# Side-chain substitutions in a minibinder against an N6-adenine methyltransferase

A site built mostly from loops poses a mixed chemical problem: nonpolar side chains lie beside charged groups and exposed backbone, and a binder must cover the former without depriving the latter of polar partners. The target here, an N6-adenine methyltransferase from Sar, presents such a surface to a helical minibinder of 65 residues. All structures and binding outcomes below are computational predictions, not measurements.

Target sequence: MNDKKNKFIVKNPENANFNQYWYSSKTIELLVNQTLQNGKICAFLSTPSVFYSIQDQQFLKNCFLFEYDNKFAKNNTNFIYFDFKNPQEIPVQYHNQFDFILIDPPFITRDVWEKYSEAAKIIGKKDQNNVLIANILASSIDENQQMLQELLCLKKRISRPLIPNLVYQYSFFSNYDHEELDAVNPEIGF

Starting binder sequence: NFIESYNFTEADKILLRSFTPRKLKFLEEIYEKLAKGEPLTEEQRIYLERFEIQRKRFAEEFARQ

Folding the sequences together gives this model.
């Protein structure tokens, strides 16, 4: 990112009707870097700010945005309309494809996370024993730690996303290790 | 104990346990001013509005599950 403010945030006001609150520009940069370092064929479940902040056009050919709000489609062939309530309706061409999945649901309750977990398990790359091997990076509240471990084998990380207009604080959760995730986020300082 | 005060619902308490100590103290100071009838700063007013919107949305989702 070559400017001081993320262009997606500037152009796309938050929509409270969809419970949309954007990551800060620096948090988006962290998430883009995690995508570039830890994925080759990447899915963005309800994370348009990160998807549209990837500037490497060759890498972007292997990135797919799963999103409910059609205004983010923008004639992009890698936009996939995604209603989380119906994960089984994800087209077969996206099953067992993605080695990196970024997840940020609009709601944090168990029923929503169960649906997003089902979607992740449908689209995520699996080994020859049908075991999910995709790297997963997620944002949620600390109260969800046990649930995220049960659903997706995610662990709470030290780093936290900054979401300026969210009054409570998320943590990052992942099933892989990385130095940036296992250090305090300097933008937040805790 | 602020979380056990002010007639917060169970849904509210779950959400409040996700606050950092600094954010929780900031919210507590707002509630203290309201109890004393003191005016809020603009920053406090904006934060309270966001809190009220977001806890209402969480409570609706909590009740649905």
């Amino acid at each position: 990112m070559n400017d001081k403010k993320n262009k997606f945030i500037v152009k796309n006001p938050e929509n409270a009707n969809f419970n949309q609150y954007w990551y800060s520009s620096k948090t988006i940069e962290l998430l883009v870097n995690q995508t570039l370092q830890n994925g080759k064929i990447c899915a963005f479940l309800s994370t348009p700010s990160v998807f549209y902040s990837i500037q490497d056009q060759q890498f972007l050919k292997n990135c797919f945005l799963f999103e409910y709000d059609n205004k983010f489609a923008k004639n992009n062939t890698n936009f996939i309309y995604f209603d989380f309530k119906n994960p089984q309706e994800i087209p077969v061409q996206y099953h067992n494809q993605f080695d990196f999945i970024l997840i940020d649901p609009p709601f944090i309750t168990r029923d929503v996370w169960e649906k997003y977990s089902e979607a992740a398990k449908i689209i995520g790359k699996k080994d020859q024993n049908n075991v999910l091997i995709a790297n997963i990076l997620a944002s949620s509240i600390d109260e969800n730690q046990q649930m995220l471990q049960e659903l997706l084998c995610l662990k709470k990380r030290i780093s936290r996303p900054l979401i300026p207009n969210l009054v409570y604080q998320y943590s990052f959760f992942s099933n892989y290790d990385h130095e940036e995730l296992d250090a305090v986020n300097p933008e937040i300082g805790f | 104990n602020f979380i056990e005060s002010y007639n917060f619902t169970e849904a509210d308490k779950i959400l409040l346990r996700s606050f950092t100590p600094r954010k929780l103290k900031f919210l507590e100071e707002i509630y203290e001013k309201l109890a004393k009838g003191e005016p809020l700063t603009e920053e406090q007013r904006i934060y309270l509005e966001r809190f009220e919107i977001q806890r209402k949305r969480f409570a609706e989702e909590f009740a649905r599950q």

Each variant is made from, and compared with, the working design, meaning the best binder up to that point. Substitutions always refer to the binder.

(1) E61K and F62L are made together in helix 3, where Glu61 rests against target Phe107 and Phe62 only grazes target Thr109. Where this pair is introduced, predicted affinity slips, and the working design stands. The variant cannot be placed reliably on the target. Charge reversal at position 61 and a smaller side chain at position 62 are both possible causes.

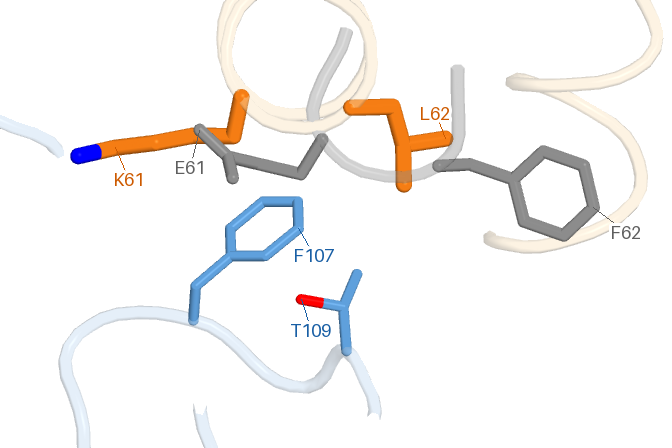
E61K and F62L near target Phe107 and Thr109, with old side chains in gray, new ones in orange and target residues in blue. Each close-up shows one of several predicted models, with close polar atoms joined by dashes; the discussion ignores those that don't recur across predictions.

(2) E61Q replaces the carboxylate lying against target Phe107 with an amide of similar size. Predicted binding after E61Q is about the same, and the variant is not kept. Gln61 touches target Thr109 as well as Phe107, while binder Arg64 loses its salt bridge to target Asp111. The gain and loss may offset each other.

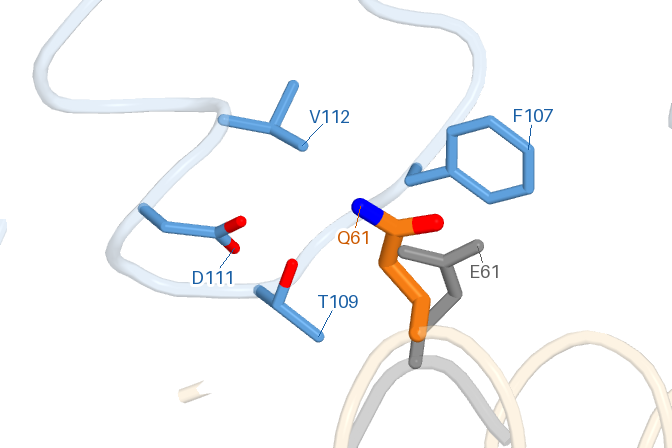
E61Q with target Phe107, Thr109, Asp111 and Val112.

(3) T20W is combined with Q54I. Binder Thr20, in the loop after helix 1, contacts target Gln169 and Phe190. Binder Gln54, in helix 3, fits against target Tyr21, Leu166 and Val167 and hydrogen-bonds to the backbone of Asn165 and Val167. The pair amounts to a predicted downgrade to binding and is dropped. No dependable binding geometry emerges. Isoleucine cannot form side-chain hydrogen bonds and tryptophan adds considerable bulk, so either could be responsible.

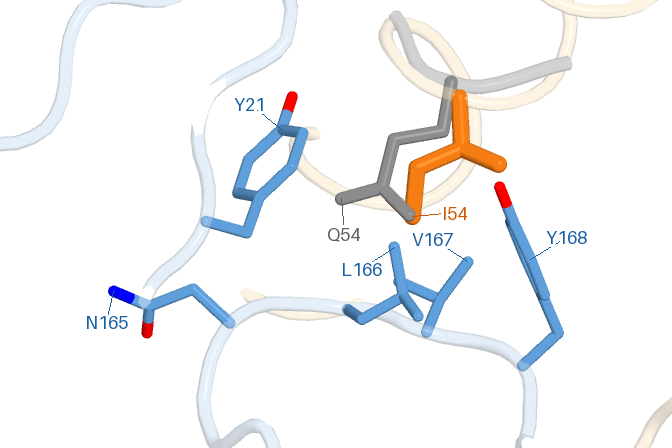
Q54I overlaid on the earlier design's pose, with target Tyr21 and Asn165 through Tyr168.

(4) F51Y adds a hydroxyl to a helix 3 ring that lies against target Val167. Applied to the working design, it is roughly neutral for predicted binding and is not adopted. Tyr51 keeps the Val167 contact, suggesting that either ring serves here. Elsewhere, the salt bridge between binder Arg17 and target Glu143 disappears.

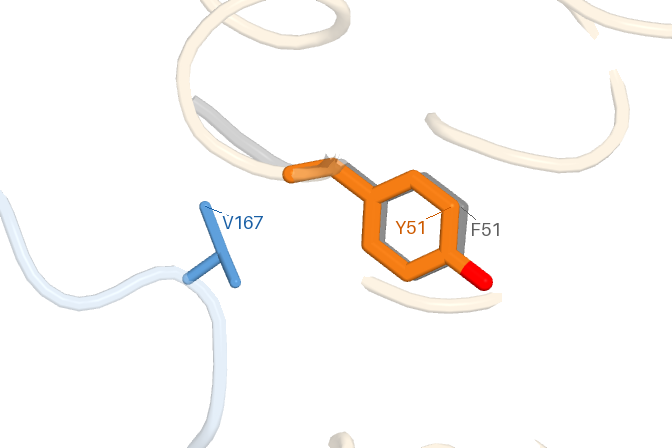
F51Y beside target Val167.

(5) Q54F puts an aromatic ring in place of the amide that bonds to the target backbone at Asn165 and Val167. Where Q54F is made, computed affinity falls steeply, and the variant is discarded. Its position on the target is uncertain. A likely explanation is that phenylalanine leaves those backbone groups without a partner, although its bulk may also matter.

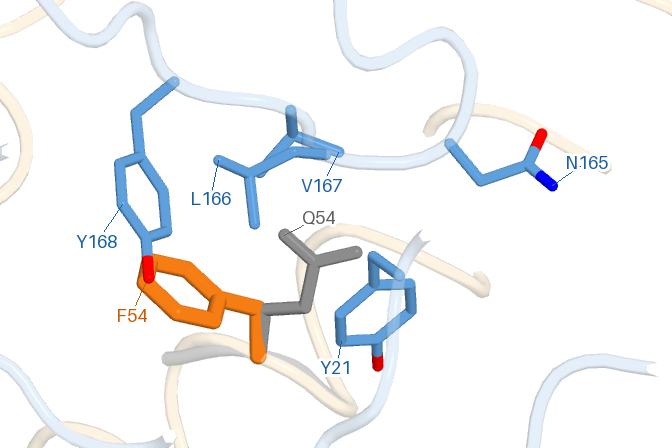
Q54F overlaid on the earlier design's pose, with target Tyr21 and Asn165 through Tyr168.

(6) R50Q and E61Y both alter helix 3, where Arg50 touches and hydrogen-bonds to target Asn165, and Glu61 contacts target Phe107. Modelled binding after these substitutions is weaker, so neither is retained. The complex is too uncertain for new contacts to be read. Glutamine may be too short to reach Asn165, but this variant cannot separate that effect from the tyrosine's.

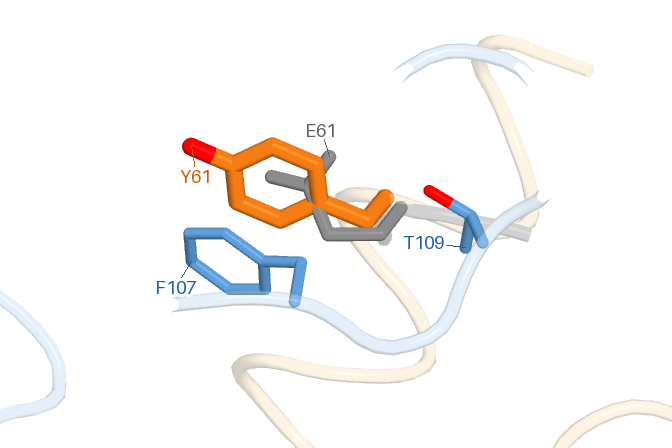
E61Y with target Phe107 and Thr109.

(7) R50L and Q54F make nonpolar both the binder residue that bonds to target Asn165 and the one that bonds to the backbone of Asn165 and Val167. The combination is a large predicted downgrade to binding and is set aside. No well-defined complex results. Because Q54F alone gives a large loss, the outcome says little about leucine at position 50.

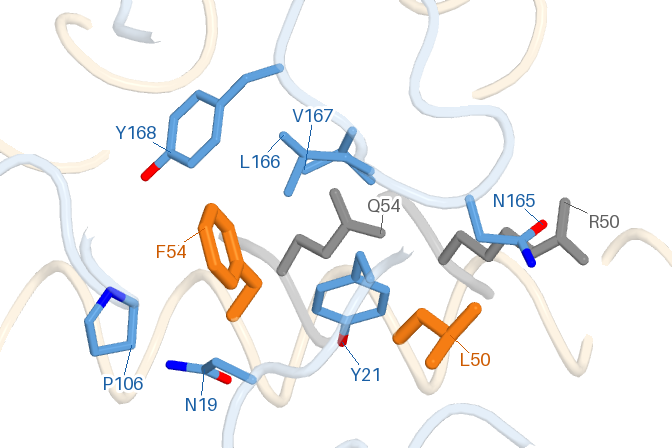
R50L and Q54F with target residues including Asn19, Tyr21, Asn165 and Val167.

(8) R17L removes the helix 1 charge that forms a salt bridge with target Glu143. Applied to the working design, it is predicted to disfavor binding, and arginine stays. The binder's placement becomes unreliable. Loss of charge complementarity is a plausible cause, although variant 4 loses the bridge at no clear cost, so a nearby positive charge may matter more than the exact pairing.

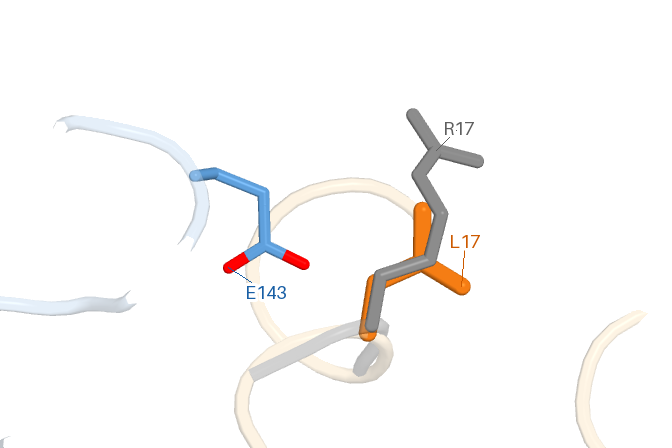
R17L beside target Glu143.

(9) Q54M substitutes a flexible thioether for the glutamine that nestles against target Tyr21, Leu166 and Val167 and bonds to the adjacent backbone. Where Q54M is made, expected affinity drops sharply, and the working design is unchanged. No trustworthy contacts can be assigned. Methionine is close to glutamine in size, which points to missing hydrogen bonds, more than crowding, as the defect it shares with isoleucine and phenylalanine.

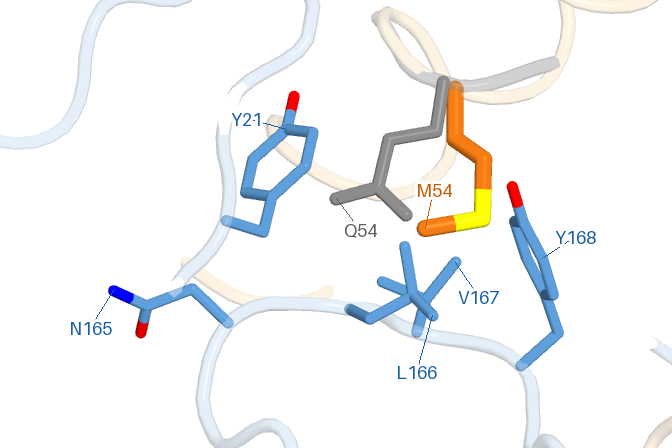
Q54M overlaid on the earlier design's pose, with target Tyr21 and Asn165 through Tyr168.

(10) L15I exchanges a helix 1 leucine, which leans on target Tyr168, for its isomer. Predicted binding after L15I is much stronger, and this variant becomes the working design. Ile15 meets the same tyrosine, so the contacts do not explain the gain. Branching closer to the backbone may improve the fit against the ring or within the binder.

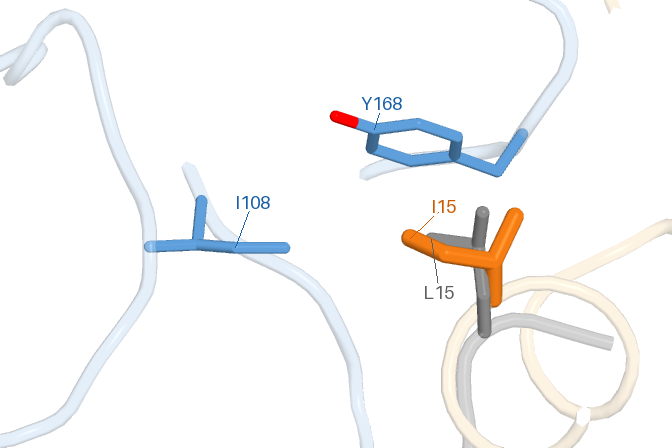
L15I with target Ile108 and Tyr168.

(11) K23Q neutralizes a helix 2 lysine that only skims the target loop from Leu166 to Gln169. It can be regarded as neutral for predicted binding and is not carried forward. Gln23 brushes target Val167 and Gln169. Binder Ser18 trades its backbone-to-backbone hydrogen bond with Gln169 for another bond to that backbone, and binder Thr20 loses contact with Gln169. These small rearrangements appear to be tolerated.

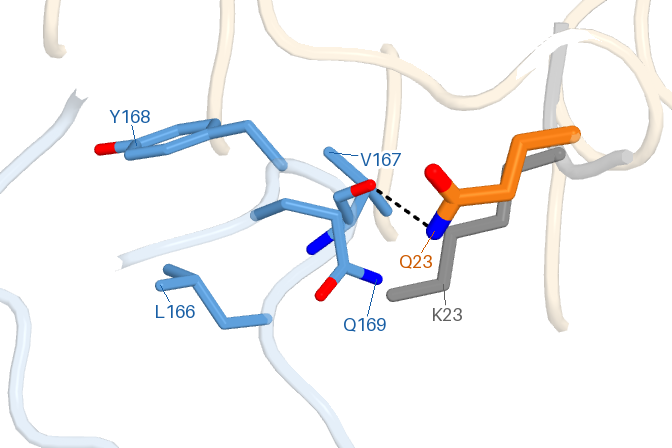
K23Q with target Leu166, Val167, Tyr168 and Gln169.

(12) R50Q, now alone, shortens and neutralizes the side chain that lies against and hydrogen-bonds to target Asn165. Applied to the working design, it disfavors modelled binding and is rejected. Gln50 makes only glancing contact with target Tyr21, Asn165 and Val167, and binder Arg57 loses its hydrogen bond to the backbone of target Asn17. Polarity alone seems insufficient without arginine's reach or charge, which could also account for variant 6.

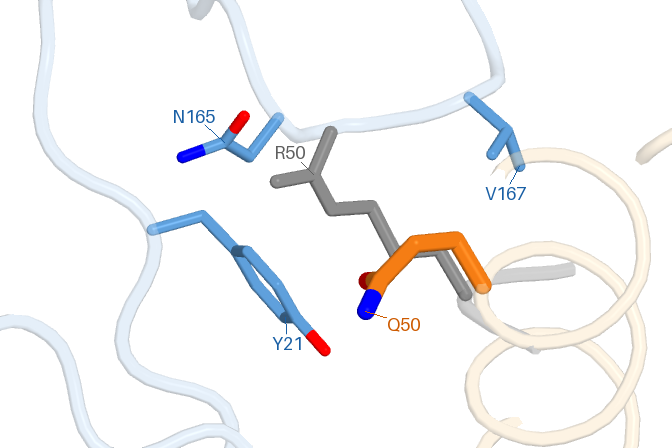
R50Q with target Tyr21, Asn165 and Val167.

(13) Q54M is paired with R64A in helix 3, removing both the amide bonded to the target backbone at Asn165 and Val167 and the arginine bridged to target Asp111. Where both are made, predicted affinity declines greatly, and neither is kept. The binder adopts no clear orientation. Q54M probably suffices to explain this, given variant 9, and the effect of R64A remains unknown.

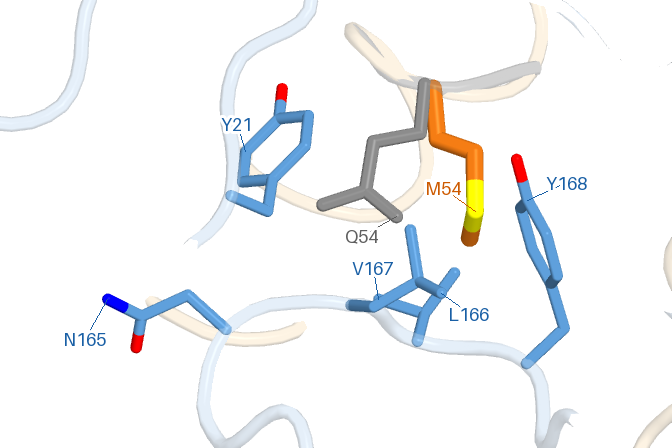
Q54M overlaid on the earlier design's pose, with target Tyr21, Asn165, Leu166, Val167 and Tyr168.

(14) A35E is combined with E61Q. Binder Ala35, in helix 2, has no persistent target contact, whereas Glu61 touches target Phe107. Computed binding after the pair is stronger, and both join Ile15 in the working design. Glu35 likewise makes no lasting contact, but Gln61 lies against target Phe107, Thr109 and Val112 and hydrogen-bonds to Asp111. An amide should suit a neighboring aspartate better than a carboxylate does. However, E61Q alone is neutral in the starting background, so the gain cannot be assigned to either substitution.

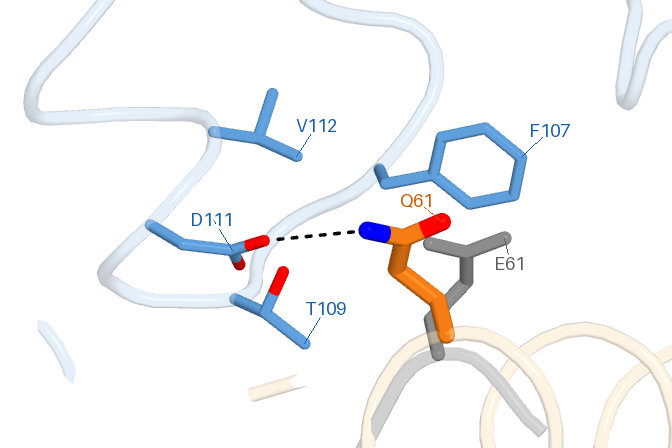
E61Q among target Phe107, Thr109, Asp111 and Val112.

(15) F19N places a small polar residue in the loop after helix 1, where Phe19 covers target Val167 and Tyr168. It represents a predicted downgrade to binding and is not retained. Asn19 hydrogen-bonds to the Val167 backbone, and binder Lys23 gains a bond to target Gln169, but binder Gln61 loses its contacts with target Thr109, Asp111 and Val112. The new hydrogen bonds apparently fail to repay the lost nonpolar packing and the disturbance elsewhere.

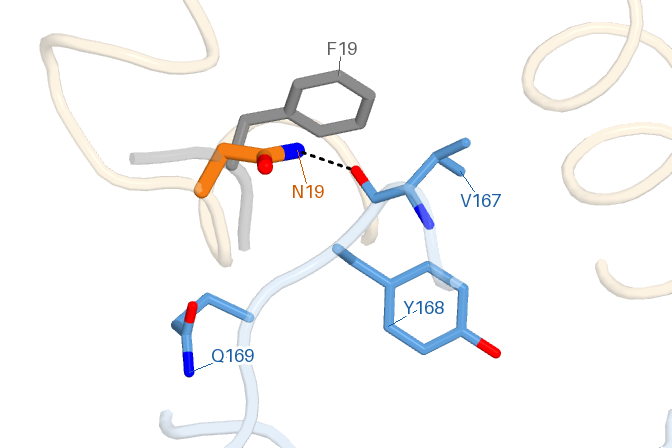
F19N with target Val167, Tyr168 and Gln169.

(16) T20S removes a methyl group from the loop residue that contacts target Gln169 and Phe190. Applied to the working design, it leaves predicted binding essentially unchanged, and threonine stays. Ser20 still meets Phe190 but no longer Gln169, suggesting, like variant 11, that the latter contact contributes little.

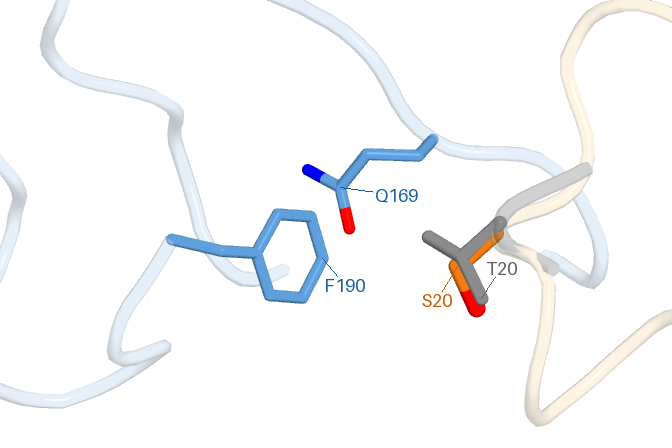
T20S with target Gln169 and Phe190.

(17) F19M replaces the ring over target Val167 and Tyr168 with a flexible nonpolar chain. Where F19M is made, predicted affinity climbs, and the substitution enters the working design. Met19 retains only the Tyr168 contact, while binder Arg17 now also lies against target Glu143 and binder Gln65 gains a hydrogen bond to the backbone of target Asp111. Methionine may preserve the nonpolar cover that asparagine lacks while letting the binder settle better than phenylalanine allows.

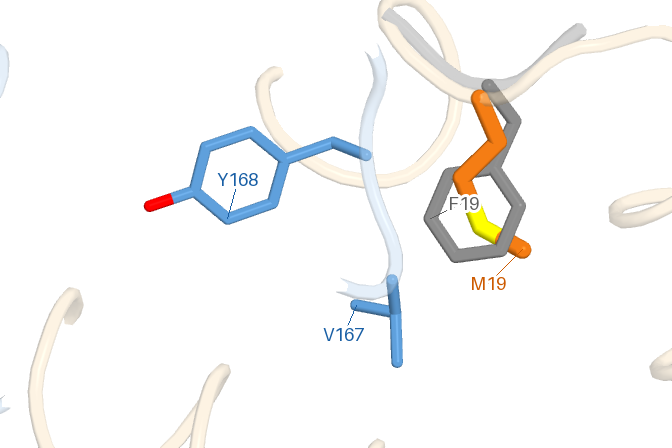
F19M with target Val167 and Tyr168.

(18) I14Y enlarges a helix 1 residue that lightly brushes target Ile141 and Glu143. Predicted binding after I14Y is much weaker, and isoleucine is kept. Tyr14 presses against both residues and hydrogen-bonds to target Asn144. However, binder Arg17 loses its packing and salt bridge with Glu143, and binder Gln65 loses its bond to the backbone of target Asp111. The ring probably displaces Arg17 and shifts the binder, at a cost exceeding its local gains.

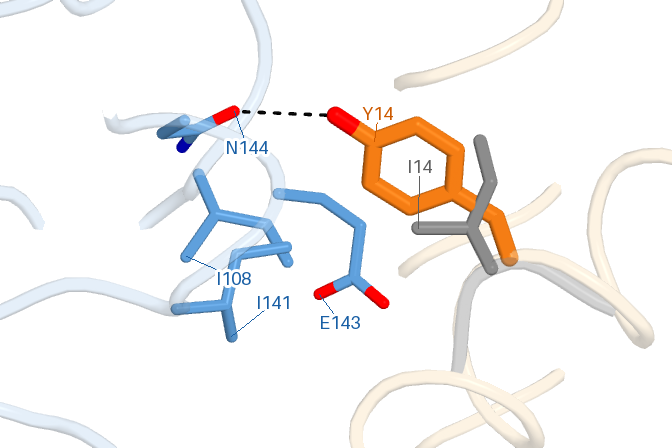
I14Y with target Ile108, Ile141, Glu143 and Asn144.

The best design overall is variant 17, which carries L15I, F19M, A35E and E61Q. It is predicted to bind far better than the starting design, and its interface is modelled with confidence.

Final binder sequence: NFIESYNFTEADKIILRSMTPRKLKFLEEIYEKLEKGEPLTEEQRIYLERFEIQRKRFAEQFARQ

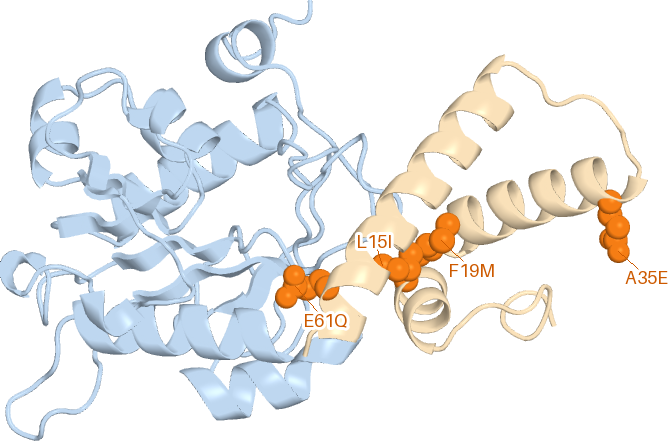
The final complex, with the target in pale blue, the binder in pale orange and side chains that differ from the start as orange spheres.

The predictions favor a binder that engages the target loop from Asn165 to Gln169 through both its backbone and its side chains. Binder Gln54 appears central, supplying an amide to the target backbone, while binder Arg50 reaches Asn165 and binder Ser18, which is never varied, pairs with the backbone of Gln169. Nonpolar shape matters alongside these bonds: against target Tyr168, isoleucine is preferred to leucine at binder position 15 and methionine to phenylalanine at 19. Either phenylalanine or tyrosine at position 51 can cover target Val167.

Toward the edges, the predictions favor arginine at binder position 17, opposite target Glu143, and glutamine at 61, near target Phe107 and Asp111, although the latter shows a gain only together with binder Glu35 in the Ile15 background. Binder positions 20 and 23 tolerate serine and glutamine, respectively. The changes to avoid are a nonpolar residue at 54 and a bulky ring at 14, followed by a small polar residue at 19 and shorter, uncharged replacements for the arginines at 17 and 50.